# Fitting a nanobody to a helix-turn-helix protein

A tyrosine juts from one helix of our target, a bulky aromatic ring on a face otherwise rich in arginine. The target is a helix-turn-helix domain-containing protein from Methylobacter sp. BBA5.1, possibly just one domain of it, and the binder is a nanobody.

Target sequence: MSDIAPTSVAFPVNGTEKLAAKKYIVRLSKEERNDLEGLVRRGKAVAYKRLHAEILLKADVSPLGGQWTDRQISEAFGISTRTVERVRQRLVEKGLEAALERAKQQ

Starting nanobody: QVQLVESGGGLVQAGGSLRLSCAASGSISDILVMGWYRQAPGKQRELVATIFFEGDIEYADSVKGRFTISRDNAKNTVYLQMNSLKPEDTAVYYCRHLIDRSSRLHGYWGQGTQVTVSS

Computed backbone of the complex, before any changes:
């Protein structure tokens, strides 16, 4: 029998289990997911935009998303976890178009 | 197919330097990311340095200021200059490239080159 999942996540104290504290959660709408999948499948966009789209599709925590960790994404594409976090941050803070652009180096 | 071949590893004393090279050959169209990973015995593989085709560079915090990544695009070759080496830099170093082939992103790994830093 399937159990009902808890409505909230417990935050255990150190010495037991830690829940991952992850900033900038990517949760794609159906429209956003369709846009990103189309961008990747068509193959016409410049490569870094297709890379950013792949990052978002992997990071998406929704049921249809990849639900990958930043480390898994980093190894799959040969990029830093900082870059992965920046792409997630830009989606959350500035939306899909901004996330598909390259972040400027500081 | 694409092949990545690393060279330049070896045994070196702490404080010394090594220069790694990774040459890419085969059906190469566009290399988007070039970089280096390393794996010490019993540890997870970790990113060391990356360079994007358009020039952006990122380093792991543990190597920043000591390692320098560079490339020669005409030769499809990426380099890692490793200075001020420490025993904790001992690992197999892997070349890692992300290549755009037929409008799809493909990741390739080299076979690895051993770097051993003695105290």
């Amino acid at each position: 029998m399937s159990d009902i999942a808890p409505t909230s996540v417990a935050f255990p104290v150190n010495g037991t289990e830690k829940l991952a504290a992850k900033k900038y959660i990517v949760r794609l709408s159906k429209e956003e997911r369709n846009d990103l999948e189309g961008l990747v499948r068509r193959g016409k966009a410049v490569a870094y935009k297709r890379l950013h789209a792949e990052i978002l599709l992997k990071a998406d925590v929704s049921p249809l998303g990849g639900q990958w960790t930043d480390r898994q994404i980093s190894e799959a594409f040969g990029i830093s976890t900082r870059t992965v976090e920046r792409v997630r941050q830009r989606l959350v803070e500035k939306g899909l178009e901004a996330a598909l652009e390259r972040a400027k180096q500081q | 197919q694409v092949q990545l071949v690393e060279s330049g590893g070896g045994l070196v004393q702490a404080g010394g330097s090594l220069r790694l090279s990774c040459a890419a050959s085969g059906s190469i169209s566009d290399i988007l990311v070039m970089g280096w990973y390393r794996q010490a015995p019993g540890k997870q593989r970790e990113l060391v340095a990356t360079i994007f085709f358009e020039g952006d560079i990122e380093y792991a915090d543990s190597v920043k200021g000591r390692f320098t990544i560079s490339r020669d695009n005409a030769k499809n070759t990426v380099y890692l200059q490793m200075n001020s080496l420490k025993p904790e830099d001992t690992a197999v170093y892997y070349c890692r490239h992300l290549i755009d082939r037929s409008s799809r992103l493909h990741g390739y790994w080299g076979q690895g080159t051993q770097v051993t830093v003695s105290s």

Every structure and binding verdict here is computed, and none has been measured. Each variant is built on the best design so far, the incumbent, and compared with it. Mutations are always in the binder, and numbering runs sequentially along each chain instead of following an antibody scheme.

## Across the three CDRs

Is the combination of L32->H, E58->N and R96->Q neutral for binding?

Prediction: No, it is very detrimental, and no reliable pose emerges. In the starting design, L32 in CDR1 rests against target A47, Y48 and L51. E58 in CDR2 hydrogen-bonds to target S80 and T83 and pairs with R86, while R96 in CDR3 bonds to the target backbone at E75 and A76. With all three changed, the blame cannot be assigned.

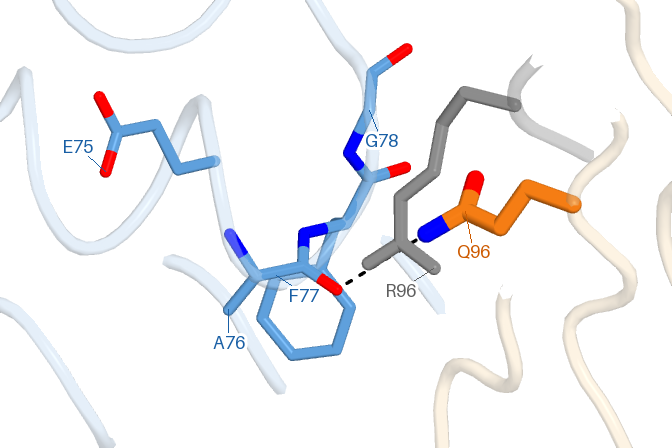
R96->Q near target E75, A76, F77 and G78, with the old side chain gray, the new one orange and target residues blue. In every panel, a dashed line is a polar contact in that particular model; a bond that most other predictions lack is treated as absent in the text.

Does V33->A make this a better or a worse binder?

Prediction: A much worse one, with no dependable placement on the target. V33 in CDR1 touches target I79. Alanine is probably too short to maintain that hydrophobic contact.

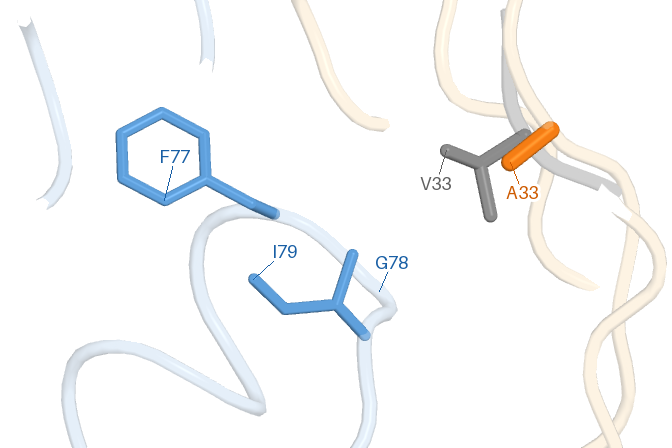
V33->A, laid onto the earlier pose, near target F77, G78 and I79.

## CDR3 and the helix carrying target R50

How does L105->F change affinity for the target?

Prediction: It probably raises it. Leucine reaches only target L51, whereas the phenyl ring spreads over target A47, R50, L51 and E54. Binder L98 slips off L51 and binder D100 off A47, but the broader coverage of the helix seems to outweigh this. F105 joins the incumbent.

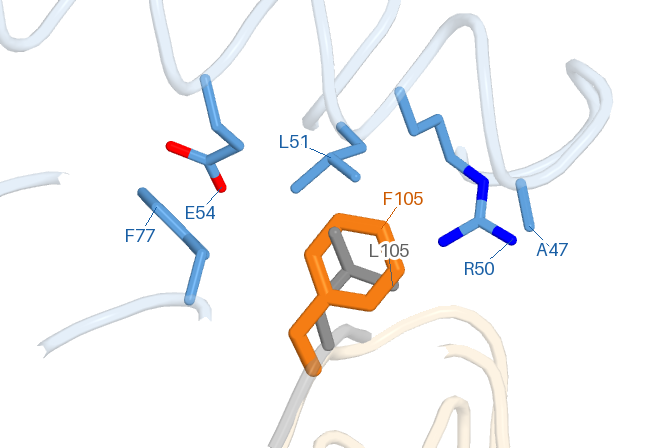
L105->F beside target A47, R50, L51 and E54.

Is D100->S a neutral change?

Prediction: No, it is strongly detrimental. The salt bridge from D100 to target R50 becomes an ordinary hydrogen bond, and framework contacts with target R71 and E75 fall away. The charge here appears to matter beyond simple polarity.

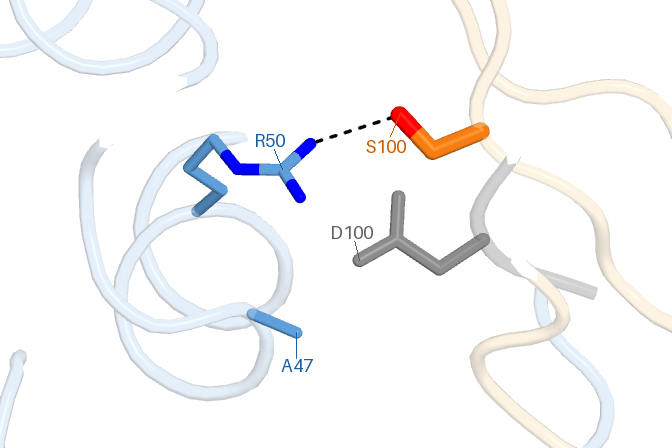
D100->S beside target A47 and R50.

Do E54->D, D100->E and F105->I add up to a better or a worse binder?

Prediction: A far worse one, whose pose cannot be trusted. Binder E54 in CDR2 had paired with target R102, D100 with target R50, and F105 had covered the neighboring helix surface. Both acids keep their charge, so altered reach or the lost ring could be responsible.

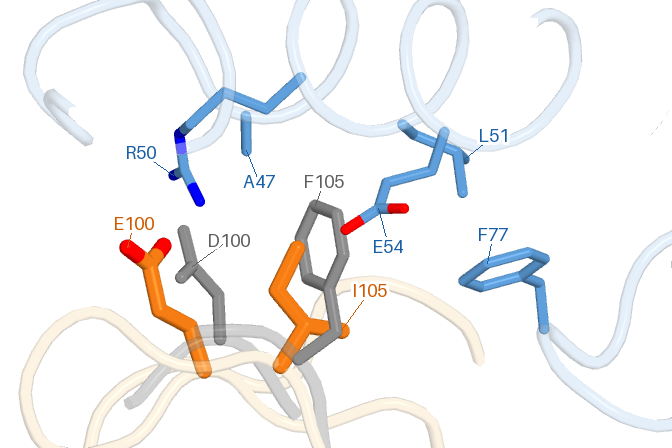
F105->I and D100->E, laid onto the earlier pose, near target A47, R50 and L51.

What does D100->I do to affinity?

Prediction: It probably lowers it sharply, and the model finds no convincing complex. Isoleucine offers target R50 neither a charge nor a hydrogen bond. Taken with the serine result, this suggests that the salt bridge anchors CDR3.

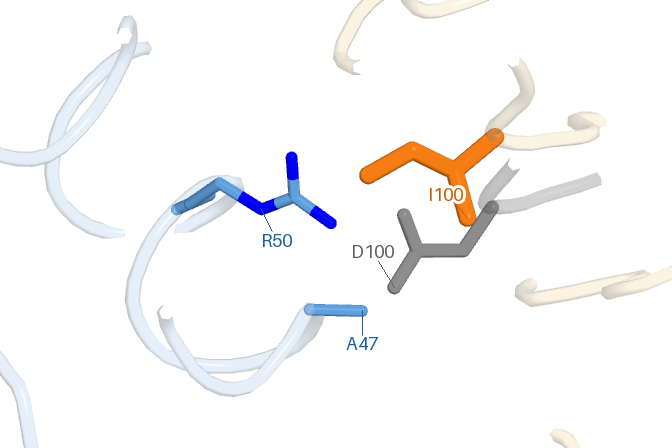
D100->I beside target A47 and R50.

Are L98->A, S103->T and F105->D neutral when made together?

Prediction: No, they are highly detrimental, leaving the pose uncertain. Binder L98 had leaned on target F77, S103 had hydrogen-bonded to target G43 and R50, and F105 had lain over target L51 and its neighbors. Stripping two hydrophobic side chains from this patch is a plausible cause, though no mutation is isolated.

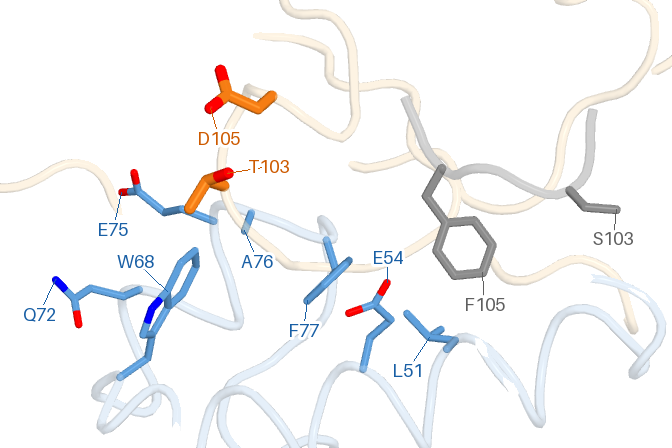
F105->D and S103->T, laid onto the earlier pose, with target L51, E54, A76 and F77.

## CDR2 and the surface around target T83

Is the binder better or worse with F52->N?

Prediction: Much worse, with no credible docking. F52 in CDR2 sits against target I79, and a small polar amide is presumably a poor substitute on this greasy surface.

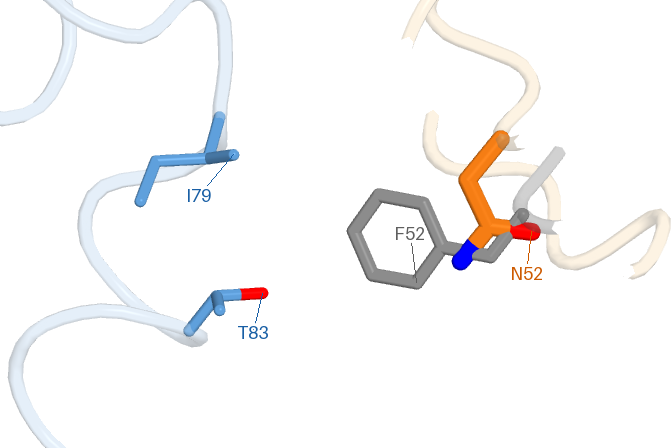
F52->N near target I79 and T83.

How does E58->D affect affinity?

Prediction: It probably raises it. The shorter acid keeps the hydrogen bonds to target S80 and T83 and the salt bridge to R86, and now pairs with R82 as well. Elsewhere, binder F52 meets target L51 and D100 regains A47, while framework Y37 loses contacts. A snugger fit among the arginines may explain the gain, and D58 is carried forward.

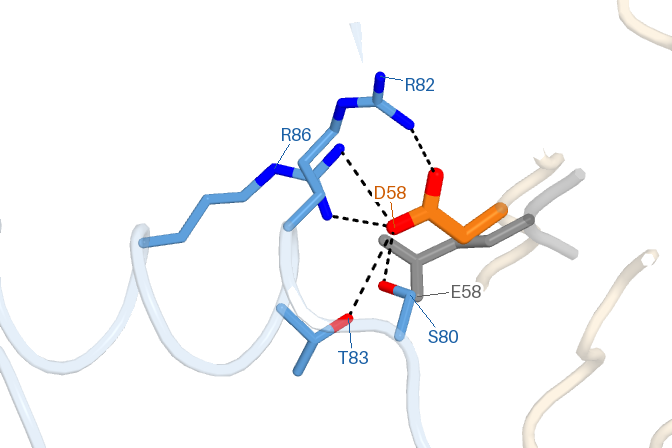
E58->D among target S80, R82, T83 and R86.

Is the trio E54->K, D100->Y and F105->E neutral for binding?

Prediction: No, it is severely detrimental, and no clear pose survives. Lysine puts a positive charge where binder E54 met target R102, tyrosine removes the acid facing target R50, and glutamate replaces the ring over target L51. Any of these could hurt.

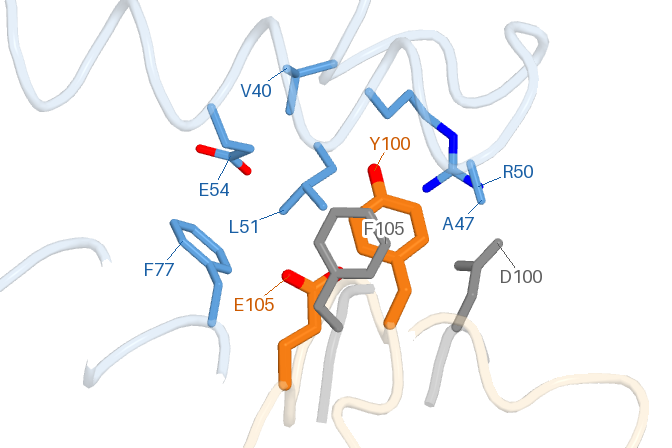
F105->E and D100->Y, laid onto the earlier pose, near target A47, R50 and L51.

Does D58->L give a better or a worse binder?

Prediction: A far worse one, which the model cannot place with confidence. Leucine is close to aspartate in shape, but it cannot hydrogen-bond to target S80 and T83 or pair with R82 and R86. This spot evidently calls for an acid.

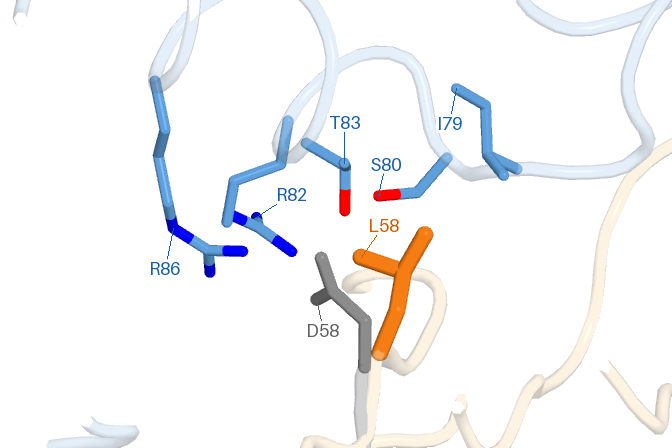
D58->L, laid onto the earlier pose, near target S80, R82, T83 and R86.

## From target Y48 to the C-terminal loop

How do F52->L, F53->Y and E54->D together change affinity?

Prediction: They probably raise it. F53 had no steady contact, but Y53 nestles against target Y48 and R102 and hydrogen-bonds to H52. Binder D54 stays against target R102 and reaches farther along that loop, bonding to the backbone of A103 and K104.

L52 only grazes target T83, where phenylalanine had touched both L51 and T83. Binder D56 picks up target R86 and K104, while D58 loses its salt bridge to R82. All three mutations enter the incumbent, with the credit undivided. D54 also featured in an earlier losing trio, a reminder that a combination says little about each member.

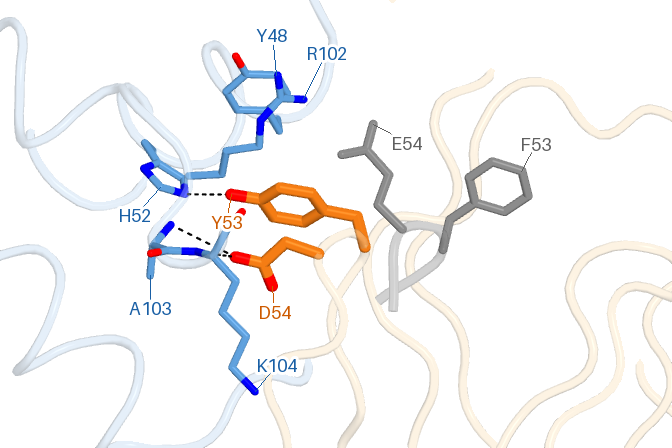
E54->D and F53->Y with target Y48, H52, R102, A103 and K104.

Is L98->W neutral as far as binding goes?

Prediction: No, it is very detrimental. Leucine fits against target L51 and F77. Tryptophan leaves L51 for target A76, F77 and G78, and hydrogen-bonds to the F77 backbone. Meanwhile binder L32 loses target L51, L47 loses target S80, and D54 loses its bond to target A103. The large ring seems to gain local contacts by unseating the rest of the interface.

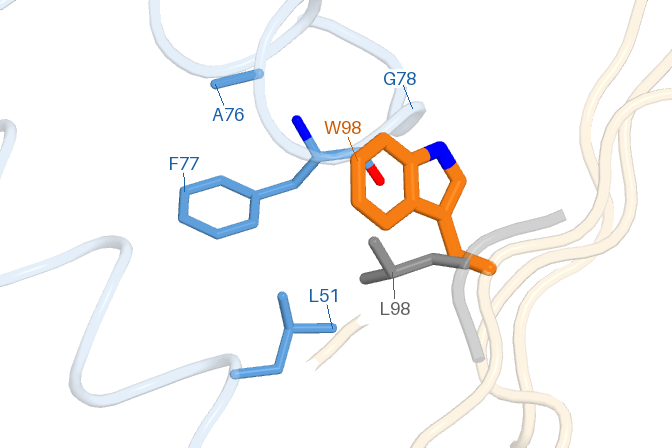
L98->W beside target L51, A76, F77 and G78.

Does the reversion Y53->F leave a better or a worse binder?

Prediction: A worse one. Without the hydroxyl, the bond to target H52 disappears and the ring leaves Y48, merely brushing R102. Binder L32 also loses target Y48 and L51, and D54 its bond to target K104. This isolates the tyrosine's contribution: its hydroxyl likely holds the ring in place and steadies the nearby loops.

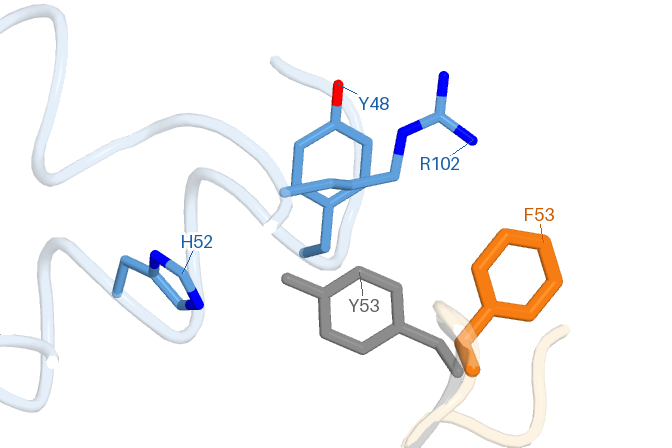
Y53->F beside target Y48, H52 and R102.

What happens to affinity with Y53->E, D54->N and F105->P?

Prediction: It probably drops steeply, and the binder shifts on the target. E53 touches target A47 instead of Y48, H52 and R102. N54 contacts target Y48 and R102 but lacks the bonds to A103 and K104. P105 moves from target A47, R50 and L51 to target E54 and F77. A new salt bridge from binder D30 to target R50 apparently cannot make up for these losses.

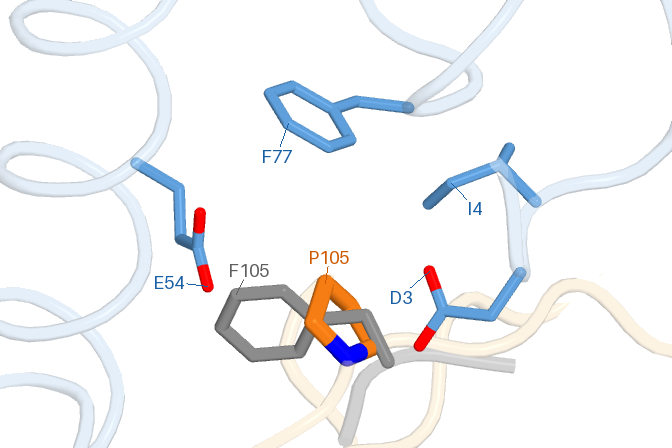
F105->P, with the old binder laid onto the new pose, near target D3, I4, E54 and F77.

## The CDR3 tip and target G43 to L51

Is S103->D a neutral change?

Prediction: Yes, roughly neutral. Aspartate keeps the hydrogen bond from the binder's backbone to target R50, adds a salt bridge to it and touches target G43. Since binder D100 already pairs with R50, another acid may have little to add. The incumbent keeps S103.

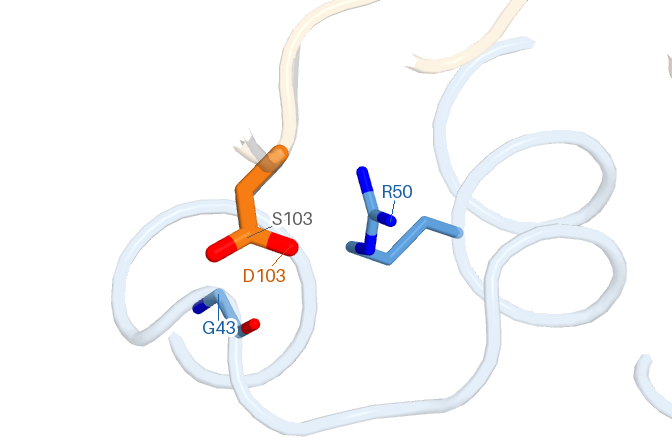
S103->D beside target G43 and R50.

Does F105->L make the binder better or worse?

Prediction: Neither; it stays comparable. Leucine retains target L51 but gives up A47 and R50, and binder D54 loses its hold on target A103 and K104. The contacts do not explain the tie. The ring's earlier advantage may matter less now that CDR2 has changed, and the incumbent keeps F105.

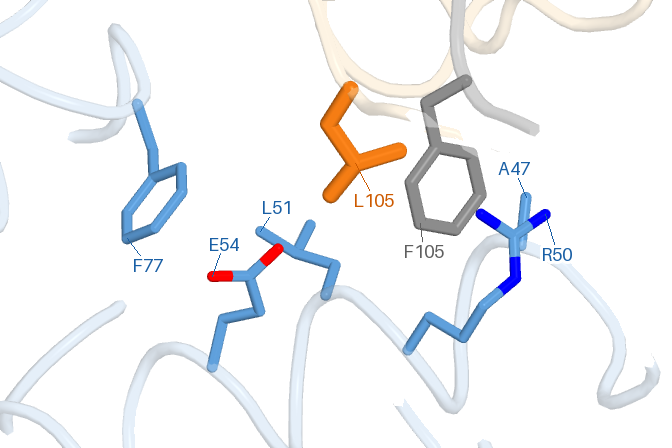
F105->L beside target A47, R50 and L51.

## What this target wants

The best design carries F52->L, F53->Y, E54->D, E58->D and L105->F. It is predicted to bind far better than the starting nanobody, with a confidently modelled interface.

Final nanobody: QVQLVESGGGLVQAGGSLRLSCAASGSISDILVMGWYRQAPGKQRELVATILYDGDIDYADSVKGRFTISRDNAKNTVYLQMNSLKPEDTAVYYCRHLIDRSSRFHGYWGQGTQVTVSS

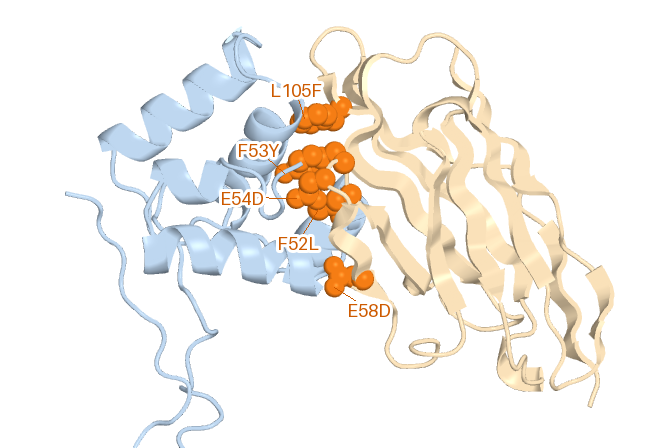
The final complex, with the target pale blue, the binder pale orange and side chains that differ from the start as orange spheres.

The predictions favor acids facing the target's arginines. Binder D100 pairs with target R50, and binder 58 sits by target S80, T83 and R86, where aspartate does better than glutamate. At binder 53 they favor tyrosine, whose hydroxyl reaches target H52 as its ring meets Y48. D54 and R96 bond to the target's backbone, though neither is tested alone.

Between these polar anchors, the predictions favor well-sized hydrophobic side chains: V33 on target I79, L98 on target L51 and F77, and phenylalanine or leucine at 105 over target L51. L32 covers the same helix, and binder 52 does well with leucine in the improved CDR2.

They disfavor removing the charge at 58 or 100, shrinking 33 to alanine, putting asparagine at 52 and crowding 98 with tryptophan. An extra acid at 103 brings no predicted gain, so a new contact counts only if the whole interface benefits.